# Mutating a minibinder against a Chryseobacterium DUF4178 domain-containing protein

The target is a DUF4178 domain-containing protein from Chryseobacterium.

Target sequence: MMSIFNFFSNLFSKKNNFPNATDLETFQPLTDDNLDGWEKEQLLRTNELEIKVKDRFVNLIRSKNNRLKFSWDSGNDEAFLNFEGYENTFDNEEFWELEEYLILKLEIPDAGEFEMHGEGFLMIENNKVVANFWSTLRFMEDYDEEKEEEIWSEAETEKKIEKLFQI

Starting minibinder: MKGLPTQTQKRIVLANHERALQMLRAQARALGYSVEEARAYVRENRGEPTERFRTAHRAVLREAKQ

Predicted structure:
Amino acid sequence: MMSIFNFFSNLFSKKNNFPNATDLETFQPLTDDNLDGWEKEQLLRTNELEIKVKDRFVNLIRSKNNRLKFSWDSGNDEAFLNFEGYENTFDNEEFWELEEYLILKLEIPDAGEFEMHGEGFLMIENNKVVANFWSTLRFMEDYDEEKEEEIWSEAETEKKIEKLFQI
Amino acid sequence: MKGLPTQTQKRIVLANHERALQMLRAQARALGYSVEEARAYVRENRGEPTERFRTAHRAVLREAKQ
């Protein structure tokens, strides 16, 4: 298992193996044959999380007069969500589920070498939960090897309104 | 100059990167880590991105800029 498993083999400088590598032995890279299936599984996972978290989301948004400010920072294989005035309302697992749902549902990118900040509101309108948000994206577009210079780029998304679910 | 990756090649490379991250996150949950500990676990264990991934991902980011 060479290219896709480099993450697991780089645990430590002295090349300790990834602990309990049984999962590595069953990990098979996606190909053309099963890529669509995996993408469908991500949608199903999003829907399962939605069912699990939707009542909690509605209650939280209503507690903020139907308008909950949120933001995120993502990139470098991470995404961190924040809700204004929320920080200690849920235990770790409940917050993690809410965070994961929004990352999946809003298609917030986290993987790869970039920096993104986004912000907006979760709202209740006409018995629907909607998100109104925008973001900035920053990344190293190129590297000039002769000058040893990084060439950085930045872009903003248009403000978007996305329906999450019907209440 | 090497040819640009196809849309399918970009999808596969990005999806495999995300699958590897999902596996690390699942391992952290199985170890009982908090959210912050799981993030540190992924950061410490993900390794360096492959050049194939960097090429495909950079192409996607350039397209999003336009």

Nothing here is measured in the lab: the structures and the effect of each mutation all come from computational prediction.

## Round 1

Glu63→Arg, in the binder's second helix, is predicted to weaken binding sharply. Glu63 has no lasting contact with the target, yet the variant cannot be placed with confidence. The contacts offer no explanation, and the starting design remains the parent sequence.

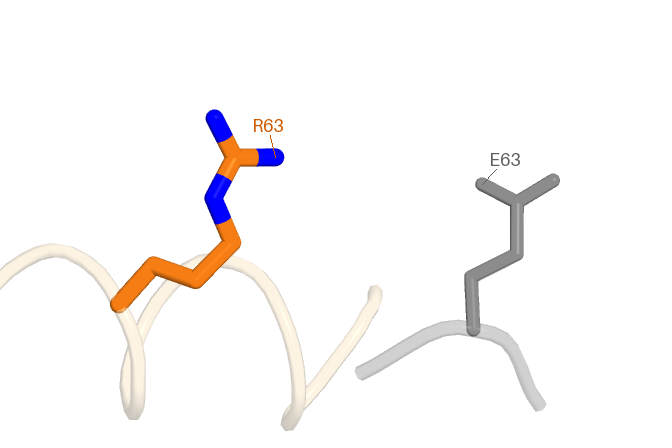
Glu63→Arg overlaid on the earlier pose, with the old side chain gray, the new one orange and no target residue (blue in these close-ups) near enough to draw. Throughout, dashed lines are the polar contacts of just the one model drawn; the description keeps to bonds found in a majority of the models.

## Round 2

His57→Tyr, also in helix 2, is expected to enhance affinity and enters the parent sequence. The histidine hydrogen-bonds to the backbone of target Ala111 and rests against Gly112, Glu113 and Phe114, whereas the tyrosine holds no persistent contact.

The binder shifts, so the benefit probably comes from its new placement. Its Leu4 reaches target Asp32, its Thr50 hydrogen-bonds to Asp77, and its Arg58 moves from Glu141 to Tyr143. Binder Leu61 and Arg62 give up contacts with Phe139 and Glu141, respectively.

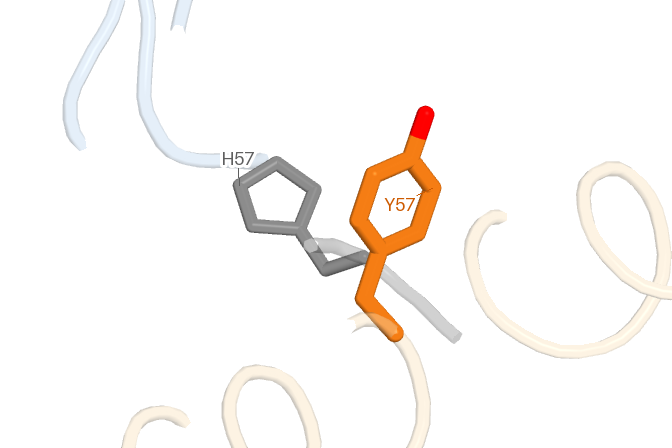
His57→Tyr, with the old binder overlaid on the new pose and no target residue within drawing range.

## Round 3

With His17→Asn in helix 1, the design is expected to be a much weaker binder. Asparagine keeps the hydrogen bond to target Asp77 and the contact with Ala111 but no longer packs against Asp77, and binder Arg43 stops leaning on Glu78. The flat ring may supply a fit that the smaller amide cannot, although these changes look modest for so large an effect.

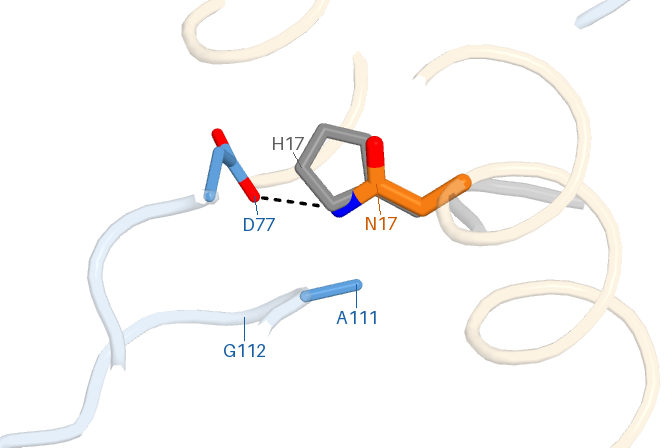
His17→Asn beside target Asp77, Ala111 and Gly112.

## Round 4

Ala15→Asn, in helix 1, is expected to reduce affinity severely. The alanine methyl sits against target Trp38, and the variant yields no reliable pose. A larger, polar side chain probably lacks both room and hydrogen-bond partners there.

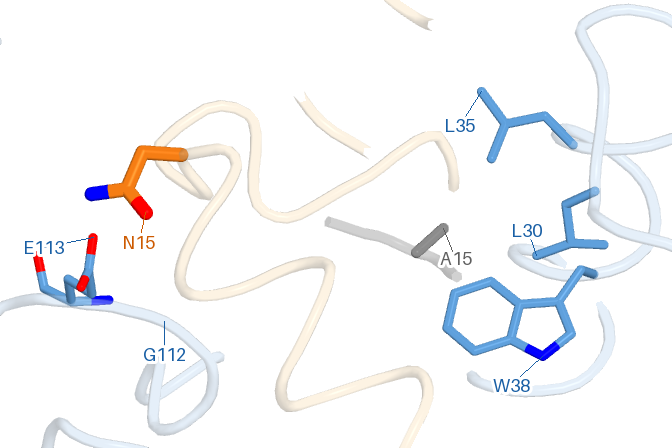
Ala15→Asn overlaid on the earlier pose, near target Leu30, Leu35 and Trp38.

## Round 5

Arg46→Tyr in helix 2 is predicted to weaken binding greatly. Arginine lies against target Asp77 and forms a salt bridge with it, while tyrosine only grazes Asp77 and Ile4. The binder moves, its Arg58 meeting Met140 as its His17 and Arg43 lose their packing on Asp77 and Glu78. The bulky phenol seems unable to maintain a close polar contact with this loop.

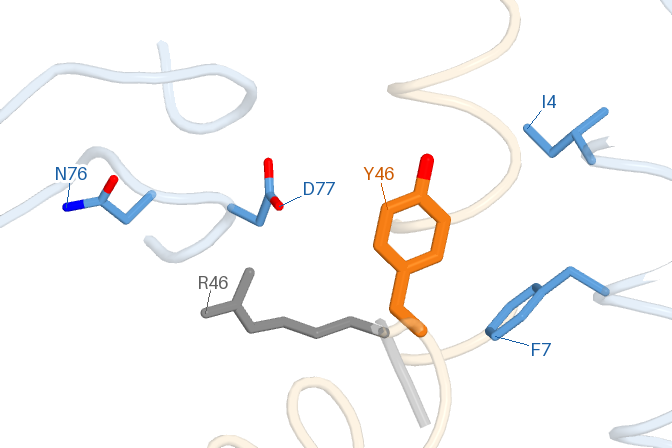
Arg46→Tyr among target Ile4, Phe7, Asn76 and Asp77.

## Round 6

A large drop in affinity is predicted for Arg11→Tyr, in helix 1. Arginine suits this stretch of target helix, laying its aliphatic stem on Leu35 and pairing its charge with Asp36 and Glu39. The variant has no trustworthy pose, plausibly because a neutral ring cannot replace those salt bridges.

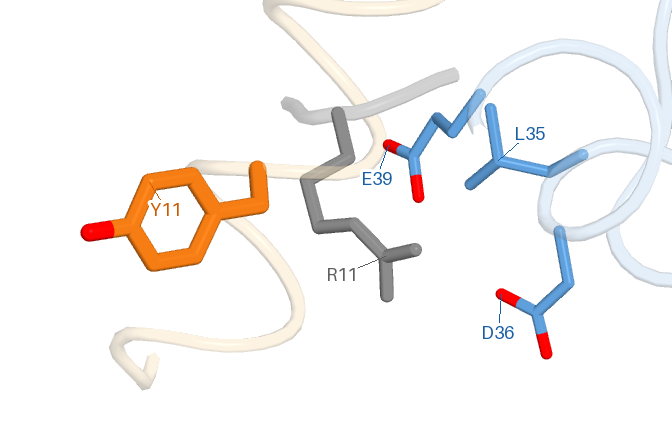
Arg11→Tyr overlaid on the earlier pose, beside target Leu35, Asp36 and Glu39.

## Round 7

Ala26→Arg, in helix 1, leaves predicted affinity essentially unchanged and is not kept. Alanine makes no regular contact, and the longer arginine merely comes near the like charge of target Arg45. Any repulsion appears to be tolerated.

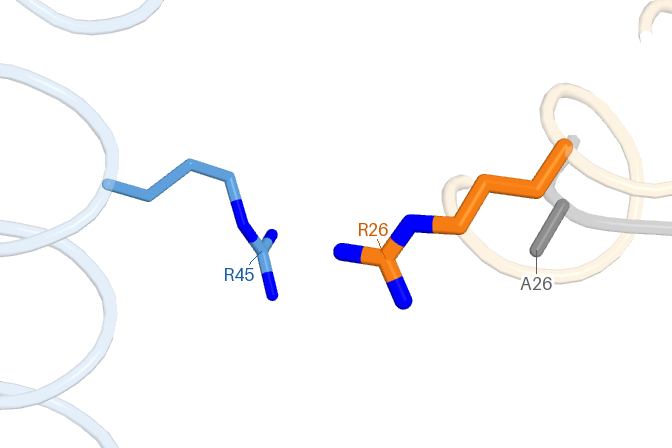
Arg26 replacing the binder's Ala26 near target Arg45.

## Round 8

Arg46→His is expected to bind about as well as the parent sequence, which retains arginine. Histidine still packs against target Asp77 and replaces the salt bridge with a hydrogen bond, while binder Val35 picks up Asn92. Taken with the tyrosine result, this suggests that a well-placed polar contact matters more here than a full positive charge.

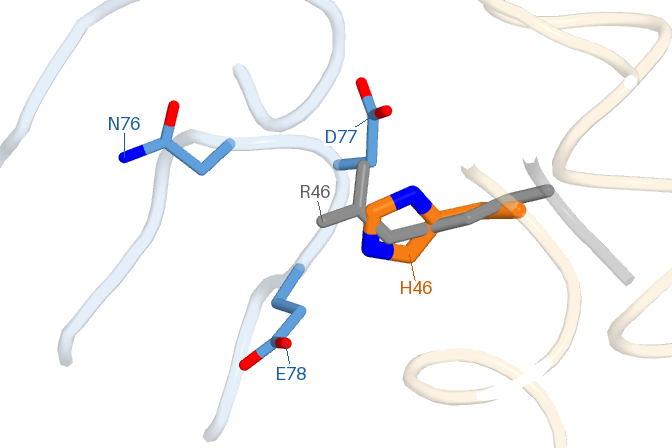
Arg46→His beside target Asn76, Asp77 and Glu78.

## Round 9

Arg58→Phe, in helix 2, is expected to give a far weaker binder. Arginine rests on target Tyr143, in a strand rich in acidic residues, but phenylalanine finds no stable partner. The pose changes: binder Leu4, Ile12 and His17 lose packing on Asp32, Thr31 and Asp77, and binder Glu36 approaches the like-charged Asp91. An aromatic ring apparently cannot stand in for the long, cationic side chain.

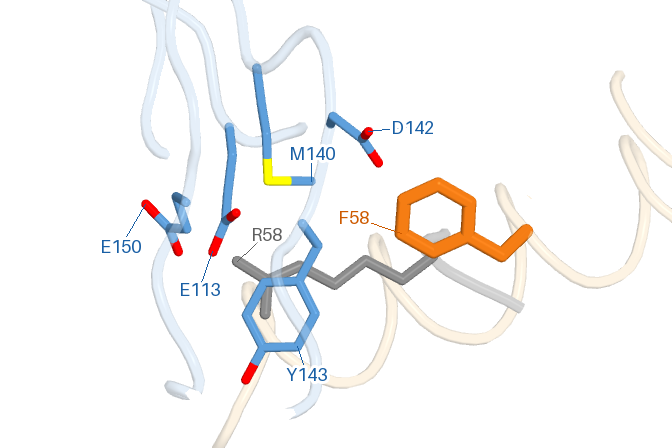
Arg58→Phe near target Glu113, Met140, Asp142, Tyr143 and Glu150.

## Round 10

Reversing that charge with Arg58→Glu is also predicted to weaken binding substantially. The contact with target Tyr143 disappears and the binder repositions, bringing its Phe53 onto Phe27 and Pro29 and its Ile12 onto Leu35. Its Leu4, Arg43 and Thr50 each lose an interaction. Both replacements at position 58 remove a positive charge, which the acidic surroundings probably favor.

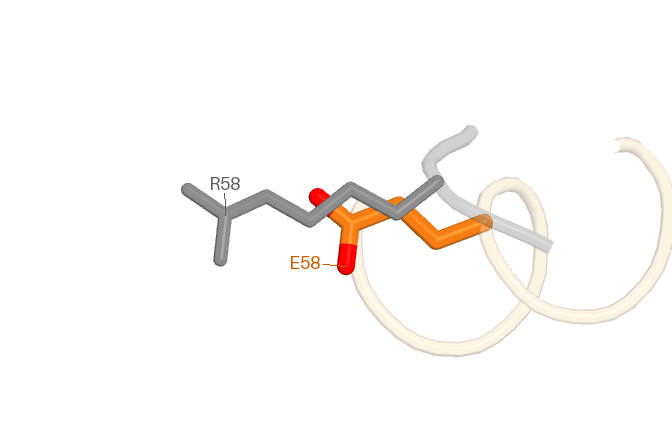
Arg58→Glu, with the old binder overlaid on the new pose and no target residue close enough to show.

## Round 11

Glu18→Lys, in helix 1, is predicted to strengthen binding, and it joins Tyr57 in the parent sequence. Both side chains lie against target Trp38, but lysine adds a salt bridge to Asp110. Nothing else changes appreciably, so the likely reason is that its methylene chain preserves the packing while its amine complements the nearby carboxylate.

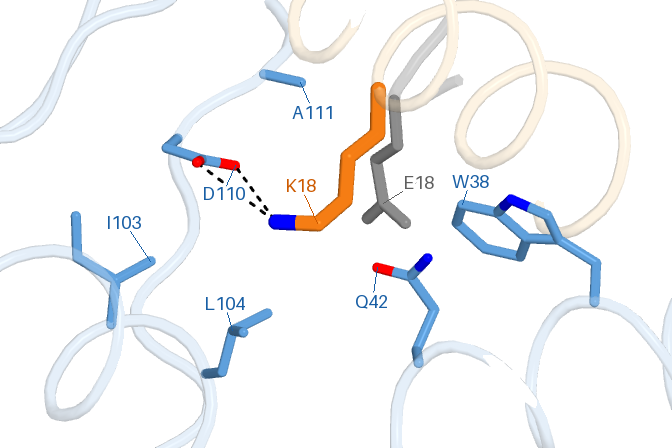
Glu18→Lys with target Trp38, Gln42, Ile103, Leu104, Asp110 and Ala111.

## Round 12

Arg11→Lys is expected to have little effect on affinity, and arginine stays. Lysine retains the packing on target Leu35 and the salt bridge to Glu39, dropping only the one to Asp36. Compared with tyrosine, it suggests that a flexible cation is what counts and that one salt bridge can suffice.

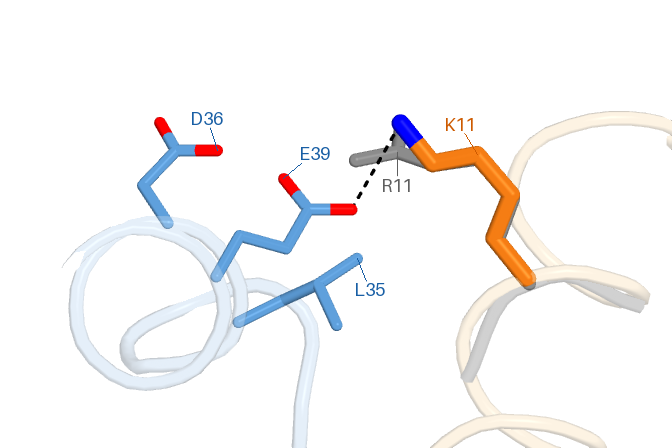
Arg11→Lys beside target Leu35, Asp36 and Glu39.

## Round 13

Predicted binding holds steady with Asn45→Tyr in helix 2, which is not carried forward. Asparagine touches target Ile4 and hydrogen-bonds to its backbone, whereas tyrosine engages nothing consistently. This contact near the target's N-terminus seems dispensable.

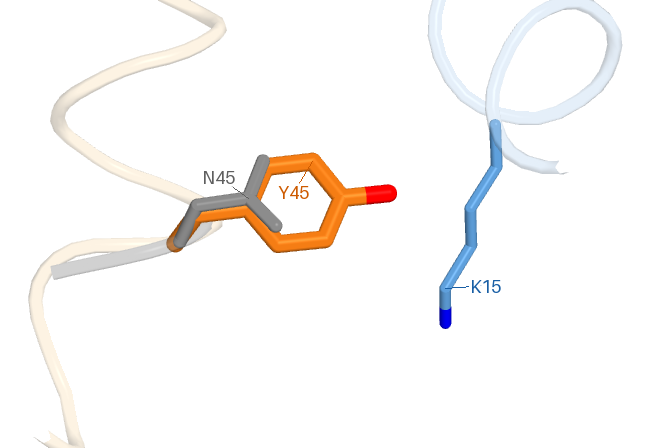
Asn45→Tyr near target Lys15, with the old binder overlaid on the new pose.

## Round 14

Phe53→Asp, in helix 2, is expected to reduce affinity drastically. The phenyl ring covers target Gly112 and Glu113, but aspartate stays disengaged, probably because it is too short and shares the loop's negative charge. The binder shifts, losing the Leu4, Thr50 and Arg58 contacts gained in round 2. New ones from its Ala20, Arg46 and Tyr57, to Phe27, Asn76 and Gly112, evidently do not compensate.

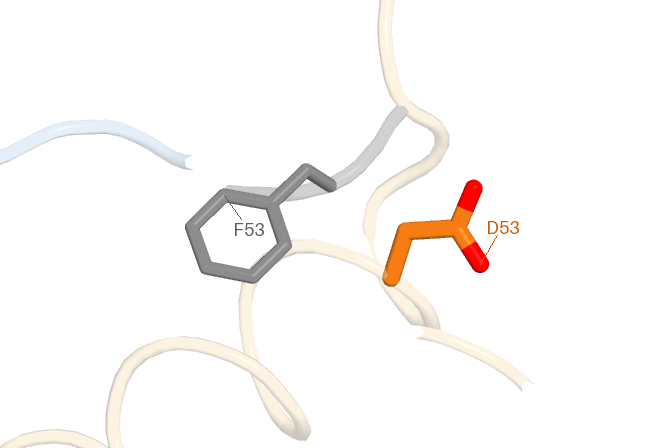
Phe53→Asp, with the old binder overlaid on the new pose and no target residue near enough to appear.

## Round 15

For Ala38→Gly in helix 2, the expectation is much the same affinity, so alanine remains. Without the methyl group, the residue only brushes target Trp96. The pose adjusts: binder Phe53 leaves Gly112 for Phe27, Met23 meets target Asp23, and Arg46 bonds to the Asn76 backbone, while Thr50 and Lys65 lose hydrogen bonds. These exchanges may roughly cancel.

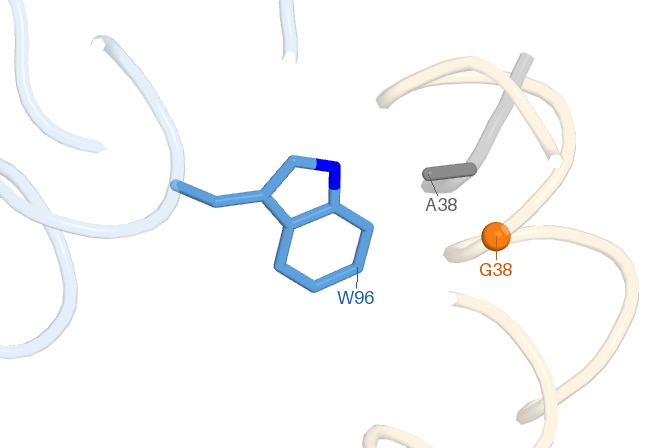
Ala38→Gly facing target Trp96.

## Round 16

Val35→Leu, in helix 2, is predicted to be neutral for binding and is not adopted. Either hydrophobic side chain packs against target Asn92 and Phe95, so the extra carbon seems to add little. As the pose shifts, binder Arg46 switches its salt bridge from Asp77 to Glu78 and gains a hydrogen bond to the Asn76 backbone.

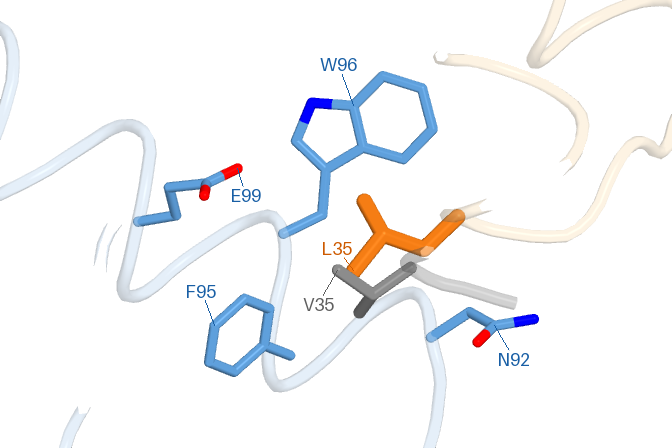
Val35→Leu among target Asn92, Phe95, Trp96 and Glu99.

## Round 17

Arg43→Gly in helix 2 is expected to bind comparably, leaving the parent sequence as it is. The packing and salt bridge with target Glu78 vanish, along with hydrogen bonds from binder Thr50 and Lys65. The Glu78 contact therefore looks expendable, and its loss is unlikely to account for the earlier predicted drops.

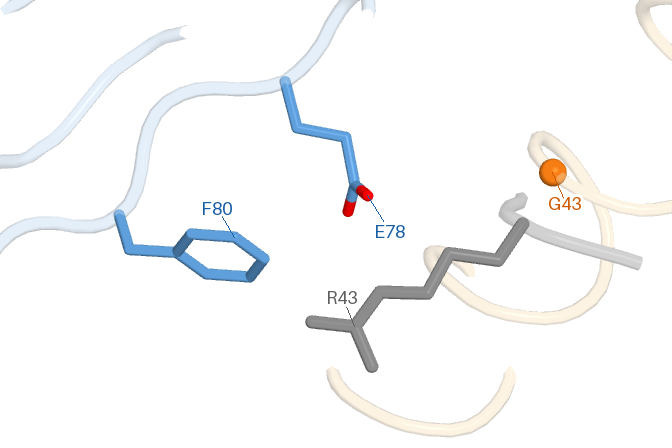
Arg43→Gly beside target Glu78 and Phe80.

## Round 18

Glu44→Phe, in helix 2, makes no clear difference to predicted affinity and is not retained. Glutamate has no settled partner, whereas phenylalanine meets target Phe18, as do binder Tyr33 and Ala40. The two chains' Leu24 residues also touch. The contacts do not reveal why this added hydrophobic packing brings no benefit.

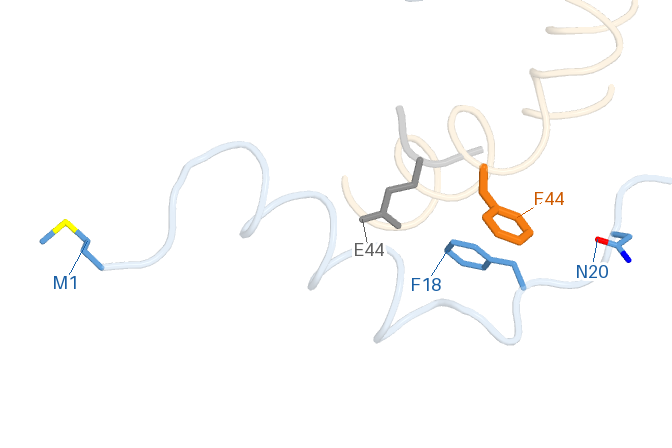
Glu44→Phe near target Met1, Phe18 and Asn20.

## The final design and what the target wants

The best design carries His57→Tyr + Glu18→Lys. It has a confidently modelled interface and is expected to be a much stronger binder than the starting sequence.

Final minibinder: MKGLPTQTQKRIVLANHKRALQMLRAQARALGYSVEEARAYVRENRGEPTERFRTAYRAVLREAKQ

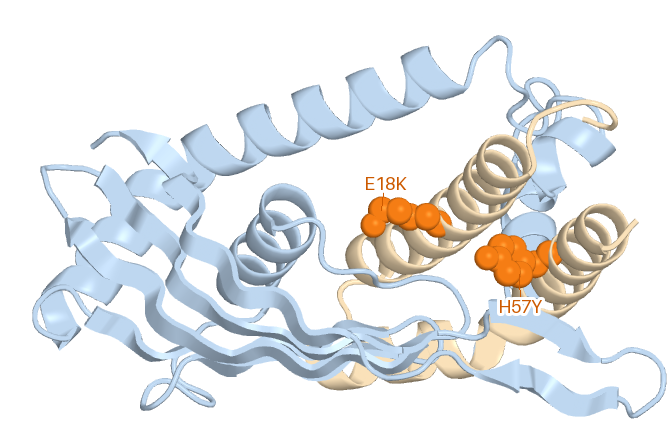
The final complex, with the target pale blue, the binder pale orange and the Lys18 and Tyr57 side chains as orange spheres.

The predictions favor positive charge placed opposite particular acidic sites. On helix 1, that means arginine or lysine at position 11 for target Glu39, and Lys18 for Asp110. They also favor a small Ala15 against Trp38 and the His17 ring against Asp77 and Ala111.

On helix 2, they favor arginine or histidine at position 46 for Asp77, Phe53 over Gly112 and Glu113, and Arg58, which in the final model packs on Tyr143 and pairs with Glu150. Tyr57 seems to help indirectly, through the pose. Binder positions 26, 35, 38, 43, 44 and 45 each tolerate the one replacement tried, without a predicted gain.

The models argue against tyrosine at 11 or 46, asparagine at 15 or 17, aspartate at 53, and phenylalanine or glutamate at 58. They also disfavor arginine at 63, so adding positive charge without a specific partner is no general route to higher predicted affinity.